The target is small ribosomal subunit protein bS16 from Acidobacteriota. Its sequence is: MLSIRLARNGAKKRPFYHIVVSENDRIPTGRAIEILGFVNPIATNGETVRIDGEKAKAWIAKGAQPSKTVLELFKKNAIL

The binding site spans helical surfaces and adjoining loops, with hydrophobic side chains set among lysines. The binder is a 120-residue nanobody, numbered sequentially rather than by an antibody scheme, and starts as: QVQLQESGGGLVQPGGSLRLSCAASGSIISVLSTGWYRQTPGNQRELVATIYEGDITFYADSLKGRFTISRENAENTVYLQMNSLKPEDTAIYYCKYNPEDDGGRMTGYWGQGTQVTVSS

In silico complex, binder last:
Amino acid sequence: MLSIRLARNGAKKRPFYHIVVSENDRIPTGRAIEILGFVNPIATNGETVRIDGEKAKAWIAKGAQPSKTVLELFKKNAIL
Amino acid sequence: QVQLQESGGGLVQPGGSLRLSCAASGSIISVLSTGWYRQTPGNQRELVATIYEGDITFYADSLKGRFTISRENAENTVYLQMNSLKPEDTAIYYCKYNPEDDGGRMTGYWGQGTQVTVSS
């Protein structure tokens, strides 16, 4: 079914993640349905985390299941 | 495997209350969430409420604060307290148990559903 996950998009030694809505059954080809934000753990002059909370809640209301990592992120950032 | 036993549905008058229960048994693994969904004929299931690990809750906006989801971990049971019931709450209510995500291979486990009927 639908899930909300981190998808790594950074280079080697430069981690960067998008927070994506995707279809569970398509793990190997993991095409994003929508991007909700990002995590940039090495940000020096900008946001480390950005989350579209309203879109995230809308997808959860449609039955999208956050991964454990995303659930922790959403709790830490007051989305849930 | 995980088996879900739903109970607590029935016929109730408008303004009444019901408490639904979803008891999980079998090979219980780390639970990420347990949710309640409802379905009317000809429509897709819609989320009613979800409780996540750490007792974080999420409710569909349409509930207007009338429903409360809670968990009893000692019995692996999740409850949905439904107050101020209205005829539009009439539906089959399904419990869905979502174990910890293992890369998206699991779709979770569904209960068989319990009928809630609110008649005027």
């Amino acid at each position: 079914m639908l899930s909300i996950r981190l998808a790594r998009n950074g280079a080697k030694k430069r981690p960067f993640y998008h927070i994506v809505v995707s279809e569970n059954d398509r793990i190997p080809t993991g095409r994003a349905i929508e991007i909700l934000g990002f995590v940039n753990p090495i940000a020096t002059n900008g946001e480390t985390v950005r989350i579209d909370g309203e879109k995230a809640k809308a997808w959860i209301a449609k039955g999208a299941q956050p991964s454990k990592t995303v659930l922790e992120l959403f709790k830490k950032n007051a989305i849930l | 495997q995980v088996q879900l036993q739903e109970s607590g549905g029935g016929l109730v008058q408008p303004g009444g209350s019901l408490r639904l229960s979803c008891a999980a048994s079998g090979s219980i693994i780390s639970v990420l969430s347990t949710g309640w969904y409802r379905q009317t004929p000809g429509n897709q299931r819609e989320l009613v409420a979800t409780i996540y690990e750490g007792d974080i809750t999420f409710y569909a906006d349409s509930l207007k604060g009338r429903f409360t989801i809670s968990r009893e971990n000692a019995e692996n049971t999740v409850y949905l307290q439904m107050n101020s019931l209205k005829p539009e709450d009439t539906a089959i209510y399904y419990c869905k148990y979502n174990p910890e995500d293992d890369g998206g291979r699991m779709t979770g486990y569904w209960g068989q559903g319990t009928q809630v009927t609110v008649s005027s």

All structures and binding effects described here are computed predictions, not measurements. The starting design serves as the first lead.

The first mutant combines L32W, I56W and T107N. Binder Leu32 in CDR1 packs against target Gln65, Ser67, Lys68 and Leu71, Ile56 in CDR2 meets Lys75 and Leu80, and Thr107 in CDR3 grazes Met1 and Asp25. With the current lead as the baseline, these changes sharply lower predicted affinity. No reliable pose emerges. The tryptophans may be too bulky, but no single change can be blamed.

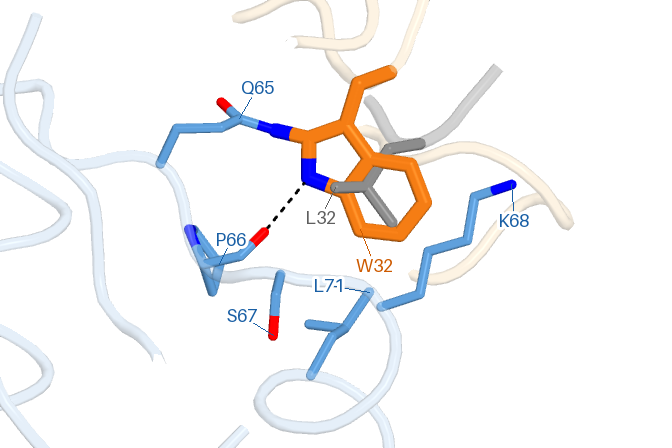
L32W beside target Gln65, Ser67, Lys68 and Leu71, with the old side chain gray, the new one orange and target residues blue. Here and below, any dashes link polar atoms that lie close in one sampled model; the description keeps to bonds found in a majority of the models.

L32D alters only the leucine lying against target residues Gln65, Ser67, Lys68 and Leu71. Relative to the current lead, it makes a far poorer predicted binder. The complex has no dependable arrangement. Although Lys68 offers an opposite charge, aspartate probably cannot replace the leucine's nonpolar packing and is costly to bury.

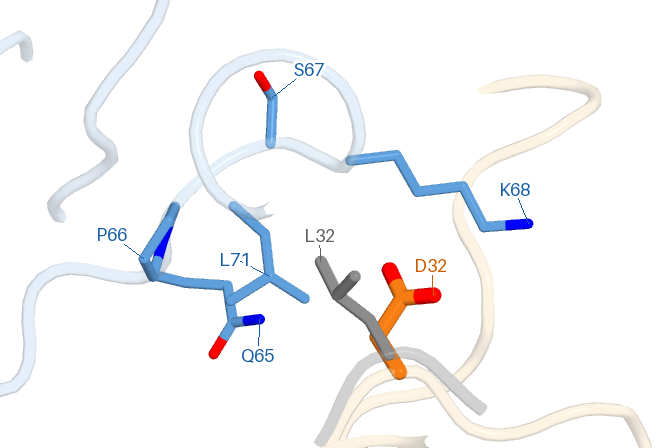
L32D with target Gln65, Ser67, Lys68 and Leu71.

G104A adds a methyl group to a CDR3 glycine that brushes target Asp25. When it is applied, predicted binding persists essentially unchanged. Ala104 finds no lasting contact, and binder Glu53 loses its packing on Leu71 at no evident cost. The current lead stays.

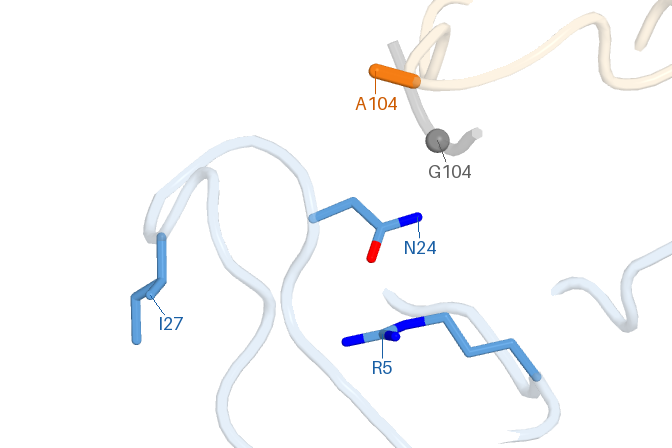
G104A near target Arg5, Asn24 and Ile27.

R105N replaces a CDR3 arginine that has no stable target contact. Following this change, the target should be bound about as well as by the current lead. Asn105 is equally unengaged, which may explain the indifference, and binder Glu53 again slips off Leu71.

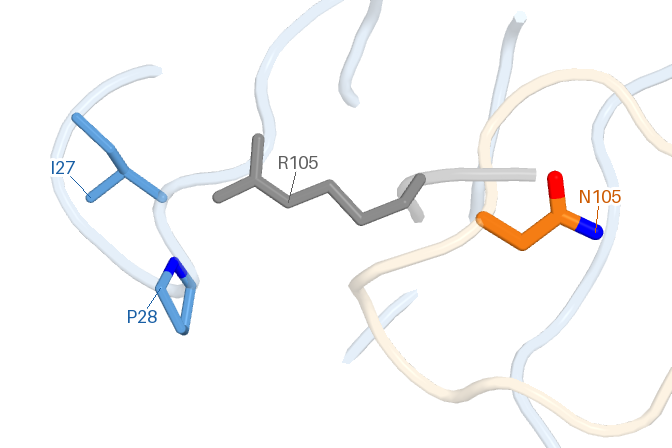
R105N near target Ile27 and Pro28.

E53I removes a CDR2 glutamate that packs on target Leu71 and lies close to Glu72. With this change, the binder is predicted to bind more tightly. Ile53 only skims Leu71, so the gain probably comes from relieving repulsion between two acids rather than from added packing. This mutant becomes the current lead.

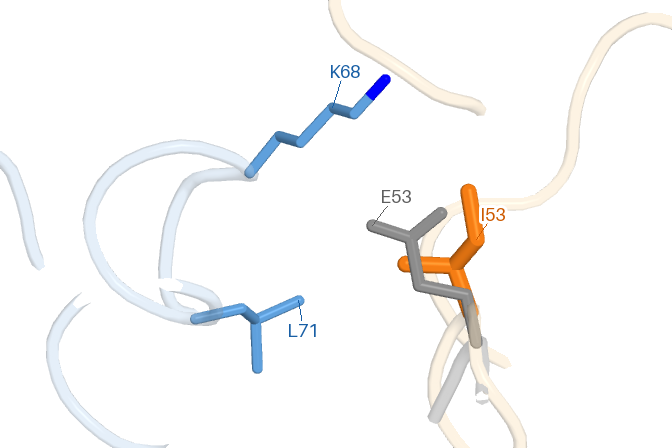
E53I with target Lys68 and Leu71.

The next mutant pairs Y52V with G104Y. Binder Tyr52 in CDR2 rests on target Pro66 and Leu71, while Gly104 lightly touches Arg5 and Arg26. Against the current lead, the pair greatly lowers predicted affinity. No credible pose remains. Valine may leave a gap where the ring sat, or the new tyrosine may crowd CDR3.

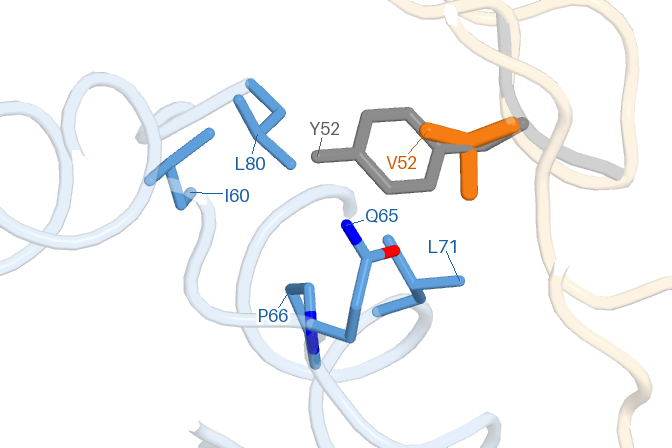
Y52V overlaid on the earlier design's pose, with target Ile60, Pro66, Leu71 and Leu80.

I29S changes a CDR1 isoleucine with no persistent target contact. The result is predicted to be an equivalent binder to the current lead. Ser29 also stays clear of the target, suggesting that this side chain contributes little, although binder Met106 loses its packing on Gln65.

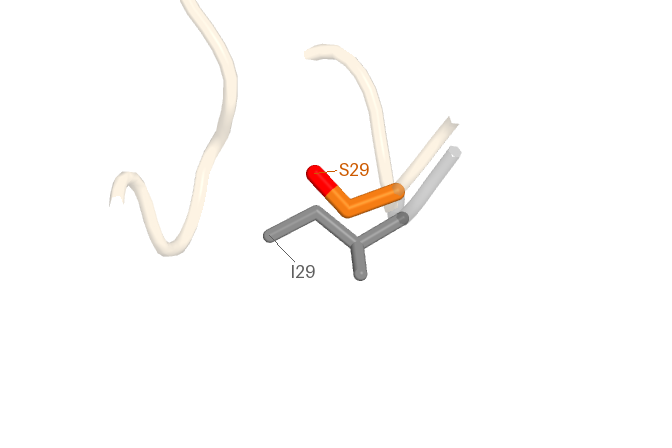
I29S, with no target residue close enough to be drawn.

K96H, E100D and T107S come together in CDR3. Binder Lys96 and Thr107 graze target Met1, while Glu100 packs on Lys68 and forms a salt bridge with it. When these changes are applied, predicted binding weakens. His96 packs on Met1, Ser107 still grazes it, and Asp100 keeps both interactions with Lys68, but binder Asn98 comes off Gln65. A small shift of the loop may be responsible, though its cause is not isolated.

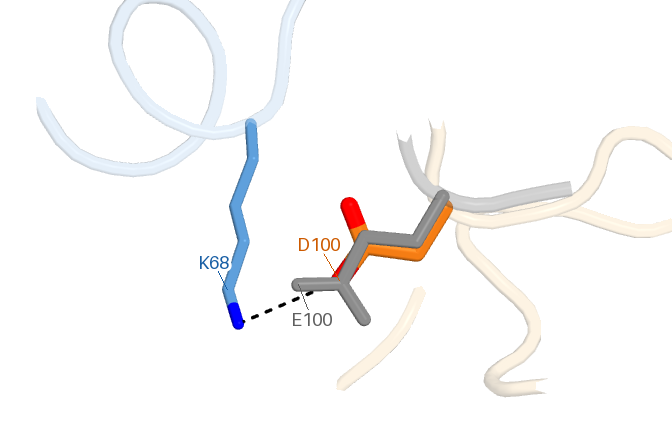
E100D with target Lys68.

I56P replaces the CDR2 isoleucine that lies against target Lys75 and Leu80. Following this change, the target should be bound worse than by the current lead. Pro56 retains both partners and binder Tyr52 gains Leu80, but Met106 loses Met1 and Gln65. Proline's constrained backbone may reposition the binder enough to loosen CDR3.

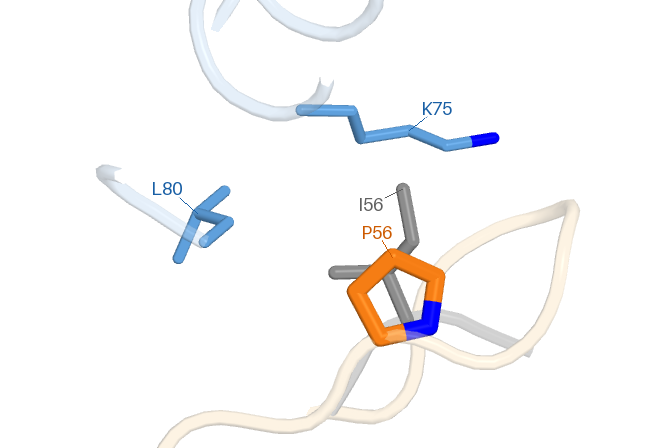
I56P with target Lys75 and Leu80.

Another mutant carries S33L and Y52F. Binder Ser33 in CDR1 hydrogen-bonds to target Gln65, and Tyr52 covers Pro66 and Leu71. With both changes, the binder is predicted to bind far more loosely. It adopts no trustworthy pose. Each change removes a hydroxyl, and leucine's inability to hydrogen-bond through its side chain is a plausible cause, though not an isolated one.

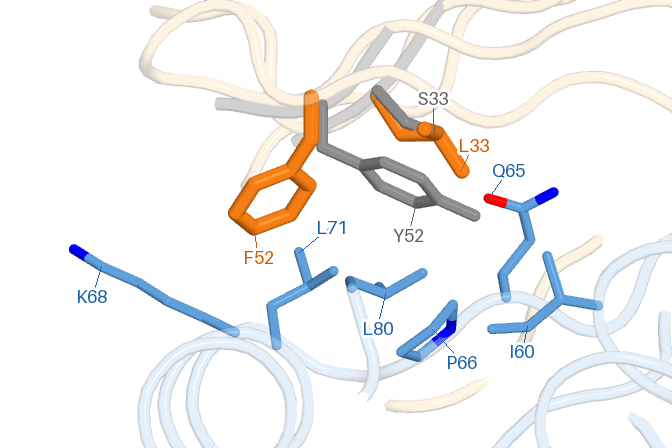
Y52F and S33L overlaid on the earlier design's pose, with target Gln65, Pro66 and Leu71.

S33T, I53L and T107I alter the binder's hydrogen-bond partner for target Gln65 and its light contacts with Leu71 and Met1, respectively. Measured against the current lead in the model, they steeply lower affinity. The binder cannot be placed reliably. Threonine keeps a hydroxyl, so if position 33 is responsible, the extra methyl group may be the obstacle.

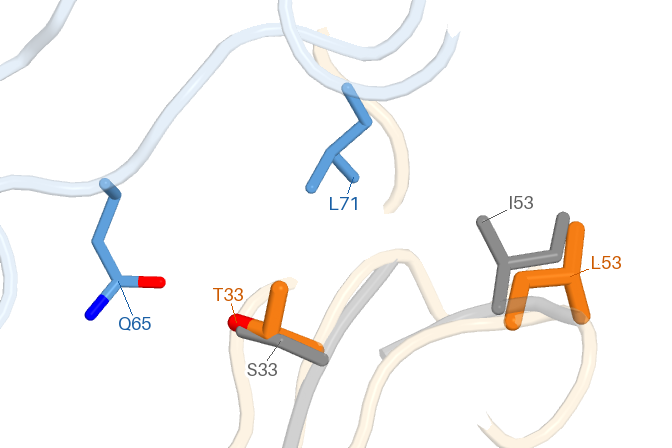
S33T and I53L overlaid on the earlier design's pose, with target Gln65 and Leu71.

S33I changes only the serine that hydrogen-bonds to target Gln65. Relative to the current lead, it makes a much poorer predicted binder. Again there is no convincing pose, and here position 33 alone accounts for it. A branched, nonpolar side chain probably both forfeits the hydrogen bond and crowds the glutamine.

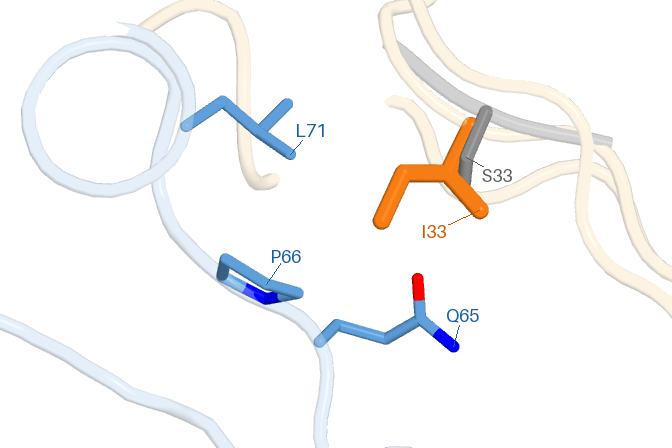
S33I overlaid on the earlier design's pose, with target Gln65, Pro66 and Leu71.

S30N replaces a CDR1 serine without a steady target partner. When it is applied, predicted binding holds at about the same level. Asn30 likewise has no partner, while binder Ile53 gains packing on Lys68 and Met106 loses it on Gln65, shifts that may offset each other.

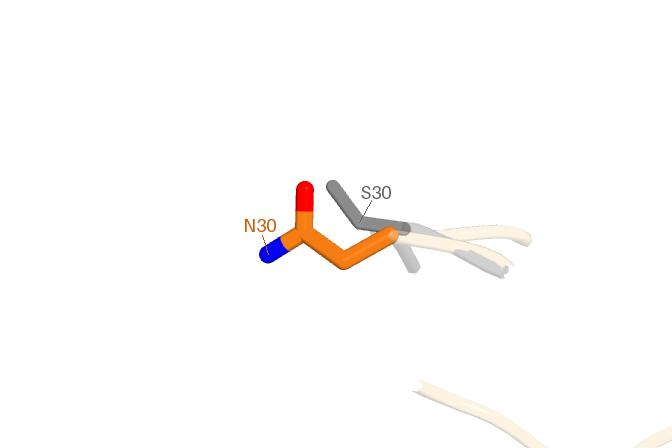
S30N, with no target residue within drawing range.

G104S, R105E and T107P all fall in CDR3. Binder Gly104 brushes target Arg5 and Arg26, Arg105 has no stable contact, and Thr107 grazes Met1. Following these changes, the target should be bound worse than by the current lead. Ser104 and Pro107 make no lasting contact, Glu105 sits near Asp25, and binder Met106 loses Met1 and Gln65. Charge repulsion and a stiffer loop could both contribute.

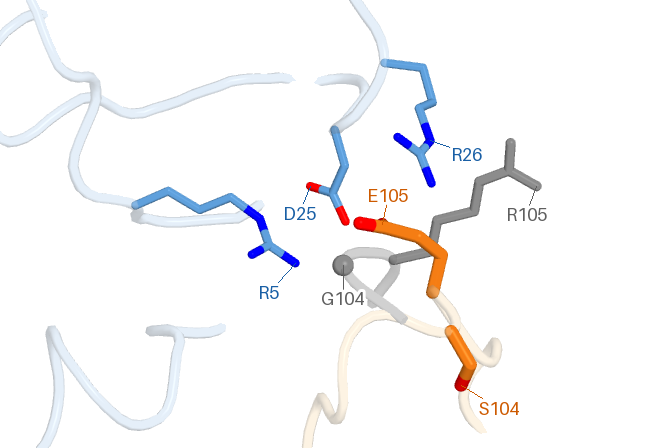
R105E and G104S with target Arg5, Asp25 and Arg26.

T107S, now alone, trims the threonine that grazes target Met1. The binder is predicted to bind as before. Ser107 keeps the same light touch, so the methyl group appears dispensable. The earlier loss with K96H, E100D and T107S therefore more likely involves the first two changes.

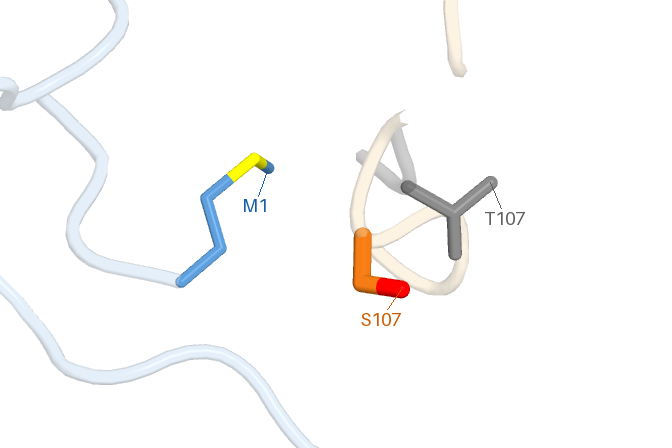
T107S with target Met1.

P99Q and R105H replace two CDR3 residues, neither in sustained contact with the target. With the current lead as the baseline, they raise predicted affinity. Gln99 stays unengaged, but His105 packs on target Arg26. Binder Ser30 gains a hydrogen bond to Lys68, Asn98 packs on Met1, and Glu100 packs on Ser67 while losing its salt bridge to Lys68. Removing the proline may let the loop settle, and histidine may suit Arg26 better than another arginine does. Both changes pass into the current lead.

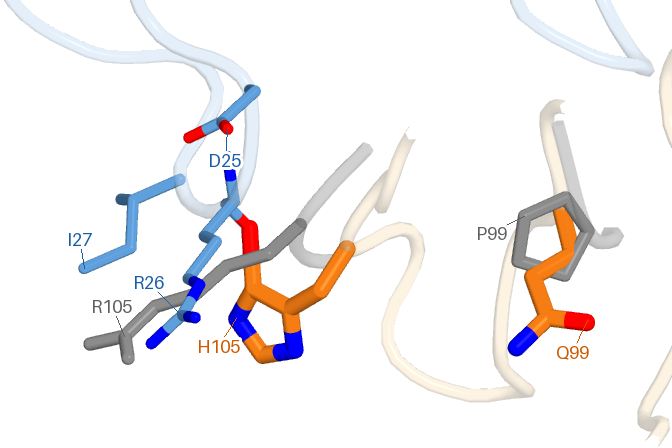
R105H and P99Q with target Asp25, Arg26 and Ile27.

S33N places an amide where the binder's serine hydrogen-bonds to target Gln65. Relative to the current lead, it makes an equivalent predicted binder. Asn33 preserves the bond, and framework Tyr37 adds another to Gln65. Binder Tyr52 gains Leu80 and Ile53 gains Leu71, while Asn98 loses Met1. Position 33 thus seems to accept a polar side chain that does not branch next to the backbone. The lead keeps serine.

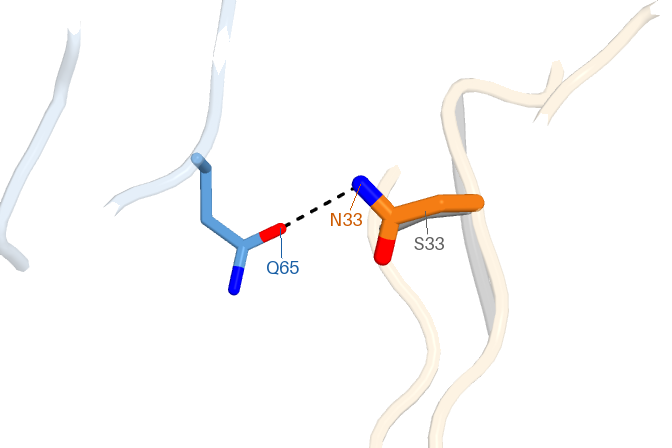
S33N with target Gln65.

I28T and V31Y in CDR1 join G103S in CDR3, all at positions without a regular target contact. When they are applied, predicted binding strengthens. Tyr31 just reaches target Lys68, while Thr28 and Ser103 remain unengaged. Binder Ser30 loses its hydrogen bond to Lys68, and Ile56 loses packing on Leu71. These contacts do not explain the gain. All three changes enter the current lead.

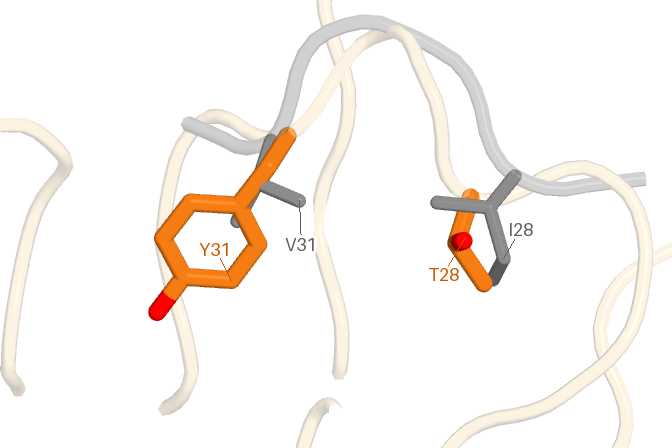
V31Y and I28T, with no target residue near enough to be drawn.

Y52F is paired with F58R in CDR2. Binder Tyr52 packs on target Pro66 and Leu71, and Phe58 on Lys57, Ile60, Ala61 and Leu80. Following these changes, the target should be bound worse than by the current lead. Phe52 keeps both partners and adds Ile60. Arg58 hydrogen-bonds to the Ile79 backbone but packs only on Leu80, and binder Glu100 loses a backbone hydrogen bond to Lys68. Lost aromatic packing at position 58 is the likelier cause, although the changes are not separated.

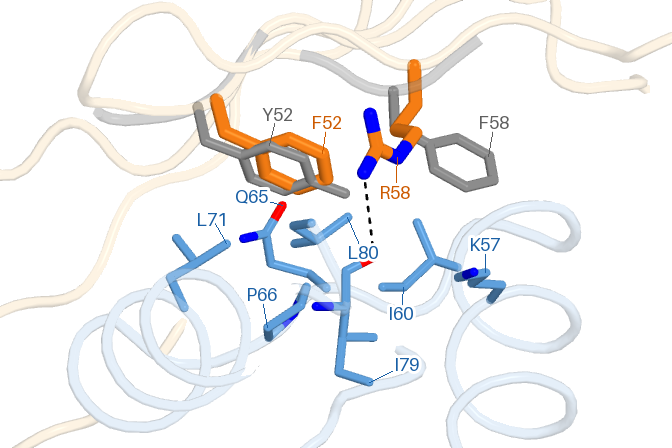
Y52F and F58R with target Lys57, Ile60, Pro66, Leu71, Ile79 and Leu80.

The best design overall carries I28T, V31Y, E53I, P99Q, G103S and R105H. It is predicted to bind far better than the starting design, with a confidently modelled interface. Its sequence is: QVQLQESGGGLVQPGGSLRLSCAASGSTISYLSTGWYRQTPGNQRELVATIYIGDITFYADSLKGRFTISRENAENTVYLQMNSLKPEDTAIYYCKYNQEDDSGHMTGYWGQGTQVTVSS

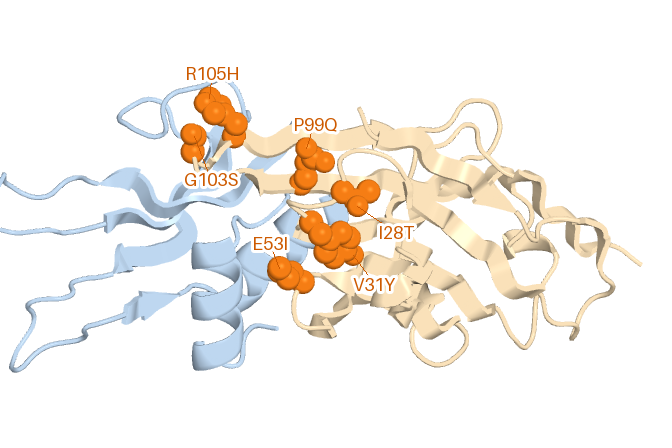
The whole final complex, with the target pale blue, the binder pale orange and side chains that differ from the start as orange spheres.

The predictions favor a binder that preserves a nonpolar core around a hydrogen bond to target Gln65. That core uses leucine at binder position 32 against Lys68, an aromatic ring at 52 on Pro66 and Leu71, isoleucine at 56 on Lys75 and Leu80, and phenylalanine at 58 across Lys57, Ile60, Ala61 and Leu80. Framework Tyr37 and Leu47 extend it to Gly63 and Ala61. Position 33 needs a polar partner for Gln65, with serine or asparagine both serving.

In CDR3, the favored arrangement has Asn98 hydrogen-bonding to Gln65 and Glu100 engaging Ser67 and Lys68, without needing a salt bridge. Gly104 and Met106 make backbone hydrogen bonds to Arg5 and Asn24, and Met106 packs on Met1, Ser3, Arg5, Gln65 and Ser67.

The predictions disfavor aspartate at 32, a branched nonpolar residue at 33, proline at 56 and an acid at 53 near target Glu72. On weaker evidence from combined changes, they also disfavor tryptophans at 32 and 56, loss of the ring at 52 or 58, and an acid at 105 near Asp25. The modelled gains come from changes at the margins of the interface that leave the core residues in place.